User: The target is a resolvase protein from Bacillota: MSSVKFGYMRVSTFDQNLDRQEQQLKEVGCEQIFYEKITGTKRDRPELNRMLEFLRPGDTVIVTDLTRLSCSTKDLLEITELIATKGAHLQSLKES
The starting antibody Fv, numbered sequentially along each chain: VH: QVQLQQSGPELVRPGASVKMSCKASGYKFTHYSIHWVKQRPGQALEWIGMINSLSGYETLNQKFRGKATLNVDKSSNTAYMQLSSLTSEDSAVYYCARLWGSQNYWGQGTTLTVSS VL: DIQMTQSPASLSASVGETVTITCRASENISDYFTWYQQKQGKSPQLLVYNANDLLEGVPSRFSGSGSGTQFSLKINSLQPEDFGGYFCQHEDPYGVTFGGGTKLEVK

This is the structural model for those sequences.
């Protein structure tokens, strides 16, 4: 019956705010953070897949902004629909 | 109704490869992974791995690396497992399953017999 | 790597008896824990999910309980249809682990 807050962040060689991003997720109470290594293409997101598979009703996915989930509108809508189907919630710190 | 319909039994020789299928219906295929499980006669269930049906990303039990390969075809709502370099130890029933909370569904199993 | 130790491996009982099957996890797994029944020649069937949530339609004589590393399935007043195989399962984001199983046989 417990609801879990899962953080998701992407790690890129061009993102200089990684420590700040992680700290923000910890400060809002994320119990587990999934770290995705991104190397220029977005075909392979094993950590996103693992997090989404693990969701139960009442859980919350937290990102610092929606672009951390996807830059594609179609892909973002699919991810959002999947989260909702599992009875979970999505929270973006920037867009909230 | 959620259903996972598996391909029929296979009789193969040692050293060959086999590919079996698991066709899903009654739900949005891309929302749930497909798991694969091995069971030899009279023995416990053994997790082979899973494949994310949205992304196609495979996660395998270490024991099955080099033995099993998992794939999906989103257009046909079908998951596939290939087993290579077959030996008598691979003779078993193989299940596909969708394992999430109370929404836990299993295929009927595919019996594989590896016989010389 | 999380290991699931299920006991007993085999159990003989009579109709009307109450039995308990246990699984122990090698580390704290919260409530990410499942019980199945498996009849010979059949696919596993879900009994309990989230450690203690009984699937709708499963008879109330079945109950799951547990904390952290210790989990139990209790069957009150066994019926003839309850004999068969029982398995526990744990899952996390990286995979699934099954217990070794319990064969429940009529005495």

Model: All structures and effects discussed here come from computation, not experiment.

User: HC Ser33 hydrogen-bonds to target Glu53, LC Glu91 grazes target Phe54, and LC Tyr94 contacts target Glu47 and Arg50. Do HC S33D, LC E91A and LC Y94K together strengthen binding?

Model: No, predicted binding gets far weaker, and no reliable pose emerges. Aspartate may repel target Glu53, and lysine target Arg50, but the mutations can't be judged separately.

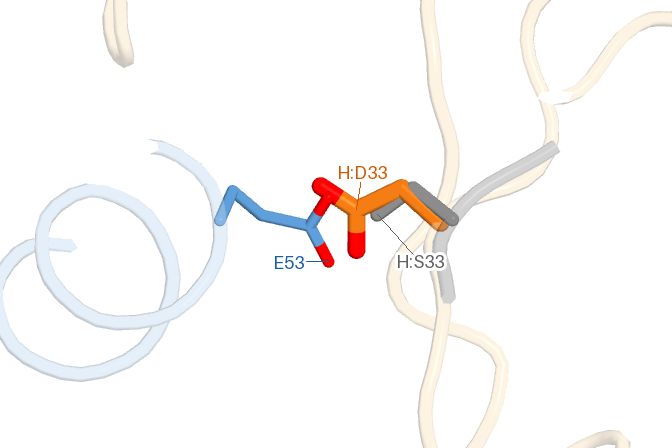
HC S33D near target Glu53, overlaid on the parent's pose, with the old side chain gray, the new one orange and target residues blue. Dashes in these pictures mark polar contacts in a single prediction; the text follows the consensus of the predictions, so the two can differ.

User: HC Tyr32 rests on target Lys86, and LC Asn50 hydrogen-bonds to target Arg56. Would HC Y32V with LC N50T make the binder better?

Model: Probably not; it looks worse. The valine only brushes target Glu53, the threonine touches target Met1 and Arg56 without that hydrogen bond, and HC Trp100 leaves target Pro57. Both replacements may lack the reach to keep the original interactions.

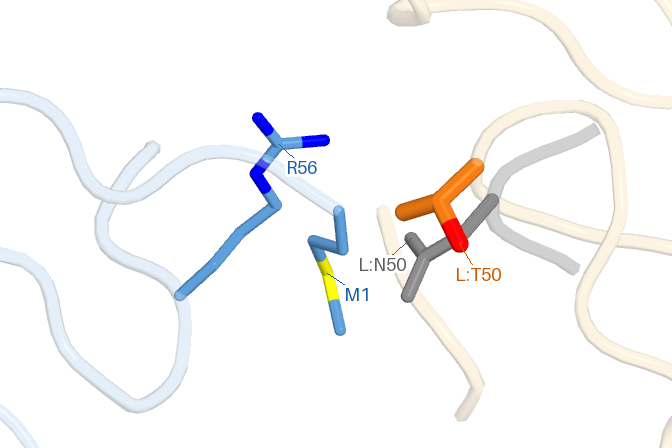
LC N50T with target Met1 and Arg56.

User: HC His31 lies against target Glu81, Leu82 and Thr85, hydrogen-bonding to the threonine. What's HC H31F likely to do to binding?

Model: Likely nothing, so the parent stays. Phenylalanine covers the same residues without the hydrogen bond, suggesting that a flat ring matters more here than polarity.

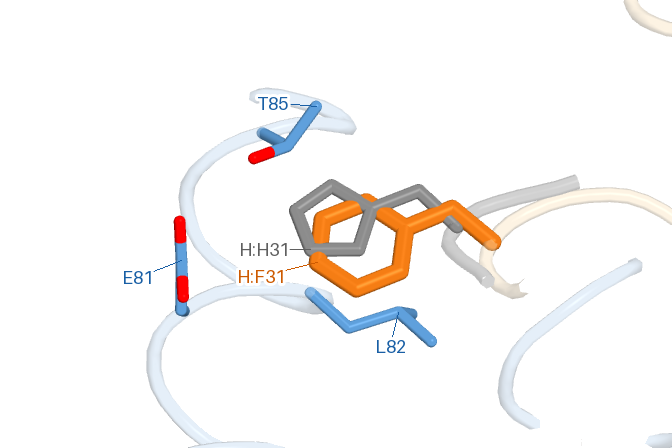
HC H31F with target Glu81, Leu82 and Thr85.

User: LC Pro93 sits against target Phe34, Arg50 and Phe54. Would LC P93I, plus H31V at that same HC histidine, give a stronger or a weaker candidate?

Model: Weaker, the prediction suggests. The valine touches target Thr85 and Lys86 but misses Glu81 and Leu82, while the isoleucine keeps only the phenylalanines. Despite new packing elsewhere, hydrogen bonds disappear between HC Thr59 and target Arg50, and between LC Tyr94 and target Glu47. Either mutation could be responsible.

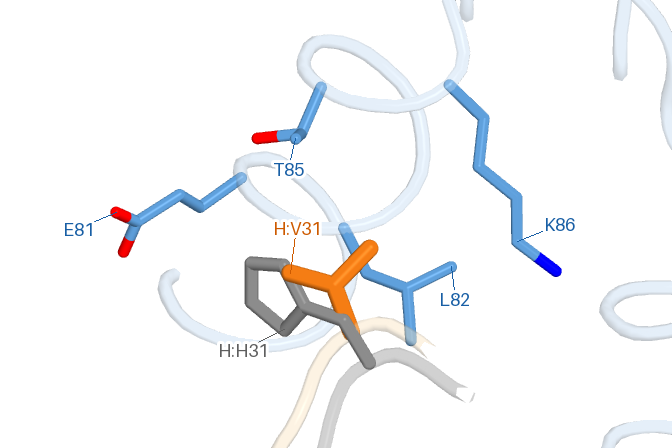
HC H31V with target Glu81, Leu82, Thr85 and Lys86.

User: HC Ser55 hydrogen-bonds to target Asn49. Would you expect HC S55R to destabilise the complex?

Model: Yes, the complex is likely destabilised. The arginine forms a salt bridge with target Asp75, and HC Tyr57 gains contact with target Arg45. However, the new positive charge also sits near Arg45, and that repulsion plausibly outweighs the gains.

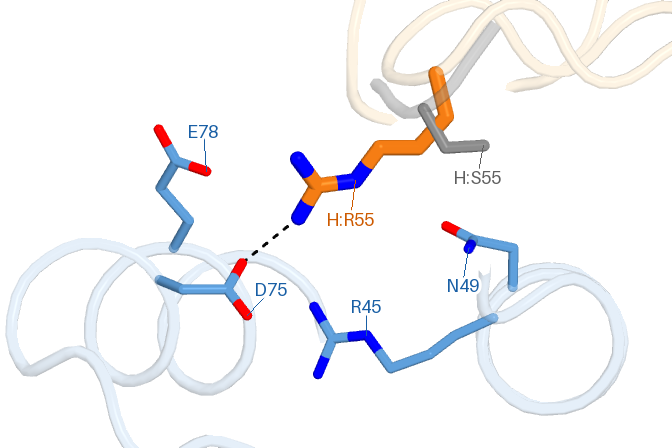
HC S55R with target Arg45, Asn49, Asp75 and Glu78.

User: HC Tyr32 meets target Lys86, LC Tyr32 lies on target Phe54 and Arg56, and LC Asn50 also holds Arg56. Explain briefly how HC Y32H, LC Y32W and LC N50G change binding.

Model: They severely erode predicted binding, leaving no trustworthy pose. Enlarging one partner of target Arg56 while stripping another of its side chain may disrupt that site, though the histidine could contribute too.

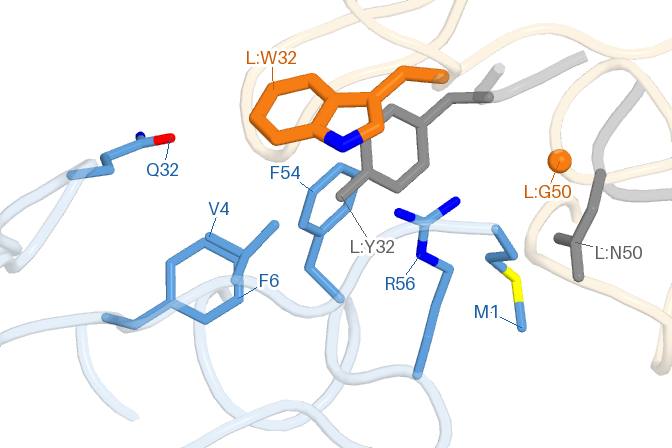
LC Y32W and N50G with target Met1, Val4, Phe6, Gln32, Phe54 and Arg56.

User: HC Ser33 bonds to target Glu53, and LC Asp31 forms a salt bridge with target Arg56. Does HC S33Y with LC D31Y strengthen binding?

Model: No, binding is expected to get much weaker, and the mutant has no dependable placement. Tyrosine may be too bulky beside target Glu53, and it cannot replace the negative charge facing Arg56.

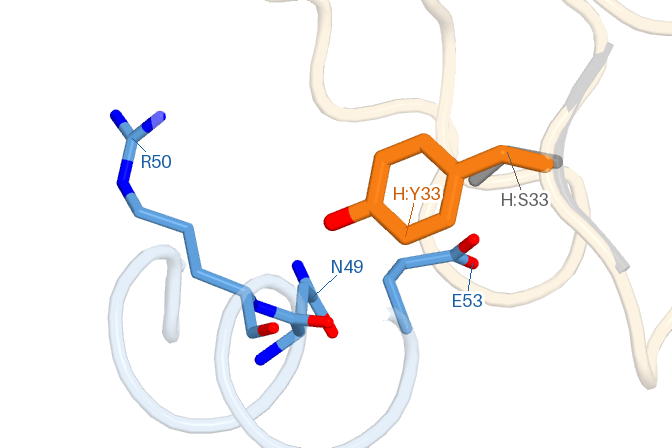
HC S33Y overlaid on the parent's pose, with target Asn49, Arg50 and Glu53.

User: HC Asn52 hydrogen-bonds to target Glu53, HC Ser55 to target Asn49, and LC Pro93 touches target Phe34, Arg50 and Phe54. Would HC N52T, HC S55Q and LC P93I improve the binder?

Model: Probably not; it looks worse. The glutamine keeps its bond, but the threonine loses Glu53, which HC His35 picks up. As in the earlier LC P93I mutant, the isoleucine misses target Arg50, and the HC Thr59 and LC Tyr94 hydrogen bonds vanish. That recurrence hints that proline holds its loop in a useful shape.

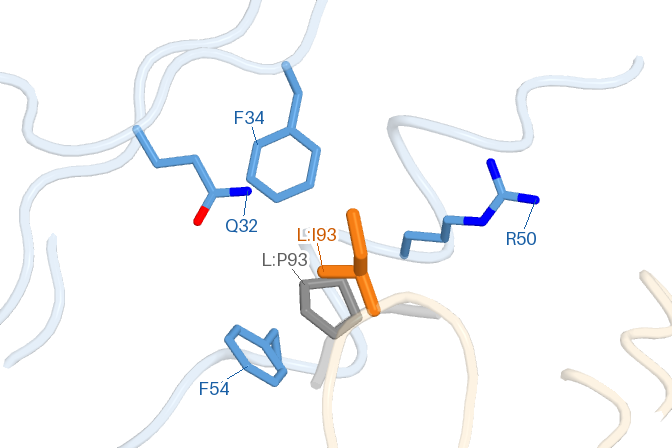
LC P93I with target Gln32, Phe34, Arg50 and Phe54.

User: HC Tyr57 rests on target Pro46, near the bond from HC Ser55 to target Asn49. What are HC S55G and Y57F likely to do to binding?

Model: Likely enhance it, and this mutant becomes the parent. Phenylalanine stays on Pro46, glycine hardly reaches Asn49, and HC Lys28 and His31 lose target Glu81. The contacts don't explain the gain; perhaps glycine lets the loop settle more comfortably.

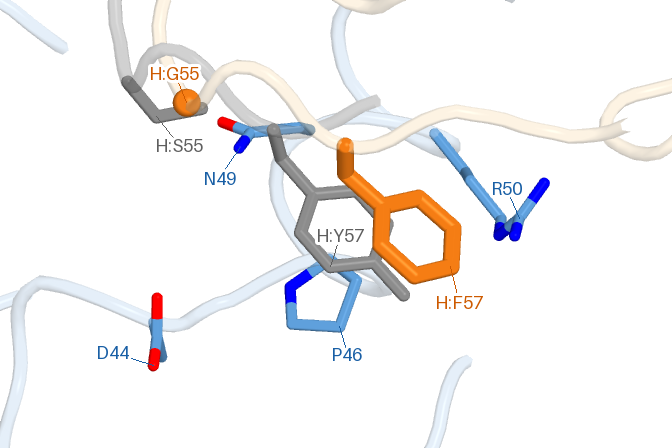
HC Y57F and S55G with target Asp44, Pro46, Asn49 and Arg50.

User: In this parent, HC Ser33 presses against target Glu53 and hydrogen-bonds to it through the backbone. Would HC S33G be a stronger or a weaker candidate?

Model: Stronger, by prediction, so it carries forward. The backbone bond survives, HC Lys28 and His31 regain target Glu81, and HC His31 bonds to target Thr85 again, though LC Tyr94 stops packing against target Glu47. Removing the side chain probably gives Glu53 room.

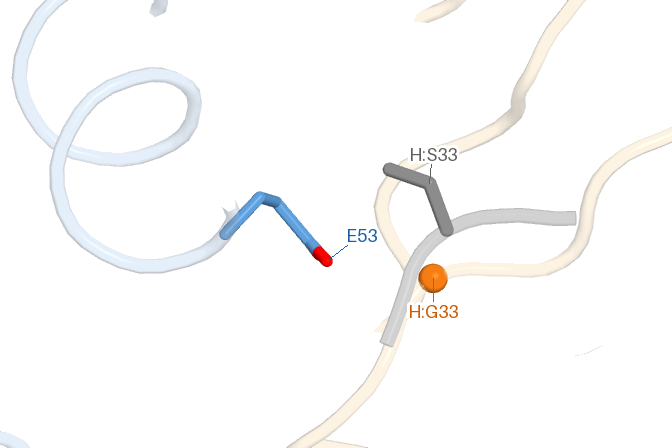
HC S33G with target Glu53.

User: HC Gly33 and Asn52 both hydrogen-bond to target Glu53, and HC Phe57 covers target Pro46 and Arg50. Would you expect HC G33D, N52D and F57L to destabilise the complex?

Model: Yes, it is likely destabilised badly, with no convincing pose. Two new negative charges beside target Glu53 are the natural suspects, although losing the aromatic ring may also cost something.

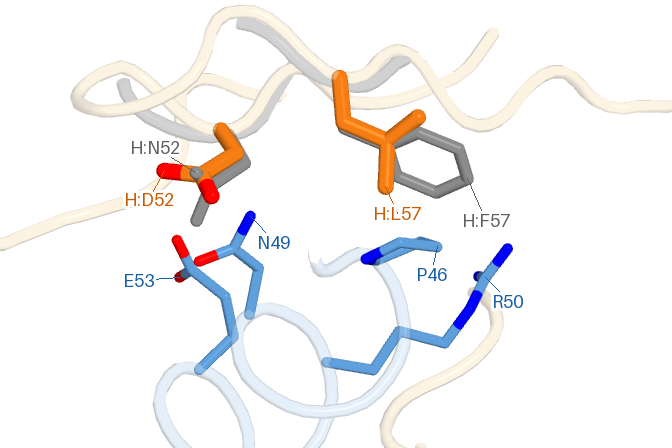
HC N52D and F57L overlaid on the parent's pose, with target Pro46, Asn49, Arg50 and Glu53.

User: HC Phe57 contacts target Pro46 and Arg50, LC Tyr32 target Phe54 and Arg56, and LC Pro93 target Phe34 and Phe54. How do HC F57V, LC Y32M and LC P93F change binding?

Model: They sharply erode modelled binding, and the pose becomes uncertain. Two aromatic surfaces go, and a large ring replaces a compact proline, so lost packing and crowding are both plausible.

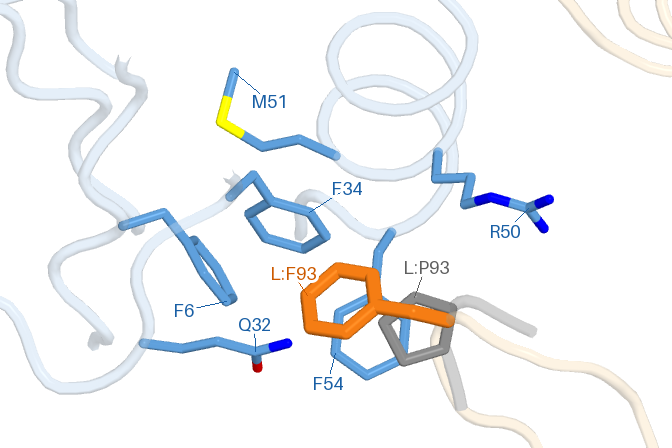
LC P93F overlaid on the parent's pose, with target Phe6, Gln32, Phe34, Arg50, Met51 and Phe54.

User: HC Gly33 offers target Glu53 only a backbone hydrogen bond. Does HC G33L strengthen binding?

Model: No, computed binding gets far weaker. Leucine keeps that bond and packs against Glu53, but HC Asn52 loses its own bond to the glutamate. A bulky, greasy group probably crowds this charged residue, consistent with glycine outperforming serine.

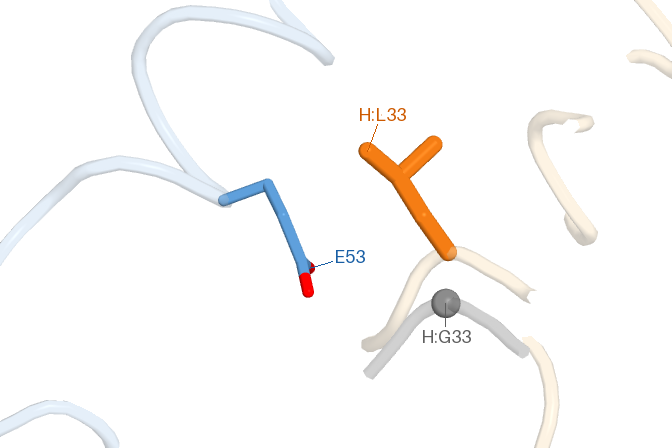
HC G33L with target Glu53.

User: LC Asp92 only skims target Phe54. Would LC D92E make the binder better?

Model: Probably not; it looks worse. Glutamate makes the same marginal contact, and LC Tyr94 regains packing against target Glu47. These contacts offer no clear reason for the decline.

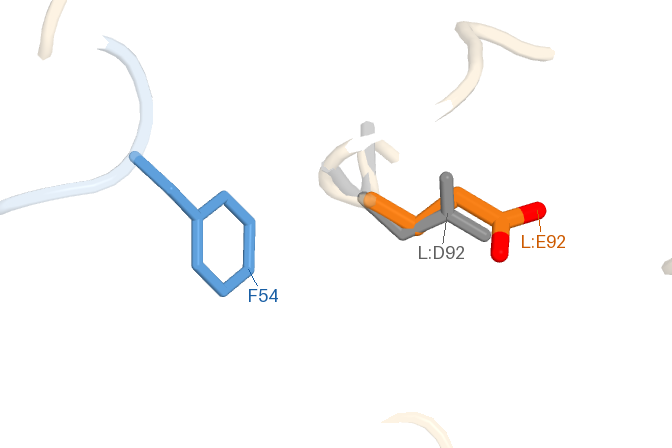
LC D92E with target Phe54.

User: HC Tyr32 lies on target Thr85 and Lys86, HC Gly101 has no consistent contact, and LC Asp92 grazes target Phe54. What are HC Y32F, HC G101T and LC D92S likely to do to binding?

Model: Likely enhance it, making this the new parent. The phenylalanine keeps both contacts, the threonine reaches target Arg56, and the serine remains peripheral. HC Leu54 and LC Tyr94 gain packing on target Glu78 and Glu47, respectively, while HC His31 loses a backbone bond to target Lys86. The added packing may help, but no single mutation can be credited.

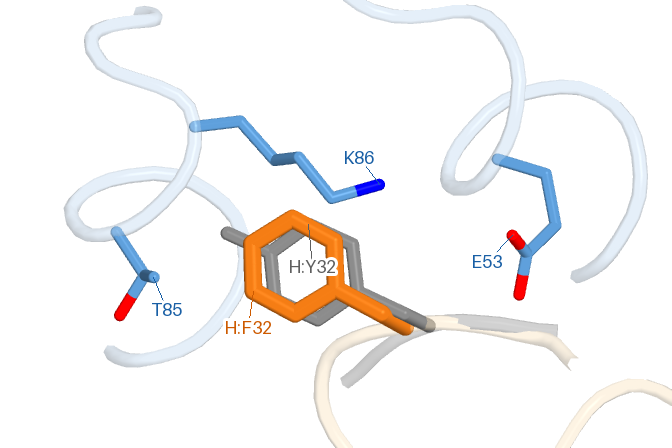
HC Y32F with target Glu53, Thr85 and Lys86.

User: Which design is best overall, and what does this target want?

Model: That mutant is best, predicted to bind far better than the start. It carries HC Y32F, S33G, S55G, Y57F and G101T, plus LC D92S.
Its sequence: VH: QVQLQQSGPELVRPGASVKMSCKASGYKFTHFGIHWVKQRPGQALEWIGMINSLGGFETLNQKFRGKATLNVDKSSNTAYMQLSSLTSEDSAVYYCARLWTSQNYWGQGTTLTVSS VL: DIQMTQSPASLSASVGETVTITCRASENISDYFTWYQQKQGKSPQLLVYNANDLLEGVPSRFSGSGSGTQFSLKINSLQPEDFGGYFCQHESPYGVTFGGGTKLEVK

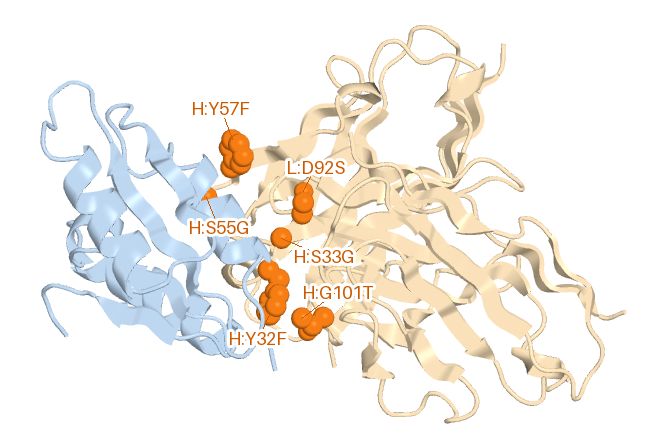
The final complex, with the target pale blue, the binder pale orange and the changed side chains as orange spheres.

The predictions favor room and hydrogen bonds around target Glu53, supplied by HC Gly33 and Asn52. They favor rings against the target's helices: histidine or phenylalanine at HC 31, and phenylalanines at HC 32 and 57, alongside glycine at HC 55.

In the best model, target Arg56 is held by acidic LC Asp31, aromatic LC Tyr32, polar LC Asn50 and small HC Thr101. HC Trp100 bridges target Leu55, Pro57 and Lys86. Compact LC Pro93 meets target Phe34 and Phe54, while HC Thr59 and LC Tyr94 hydrogen-bond to target Arg50 and Glu47.

The clearest things to avoid, by prediction, are bulk at HC 33, arginine at HC 55 and glutamate at LC 92. Acids beside target Glu53, larger residues at LC 93 and replacing the LC partners of Arg56 also look unfavorable, though that evidence comes only from combined mutations.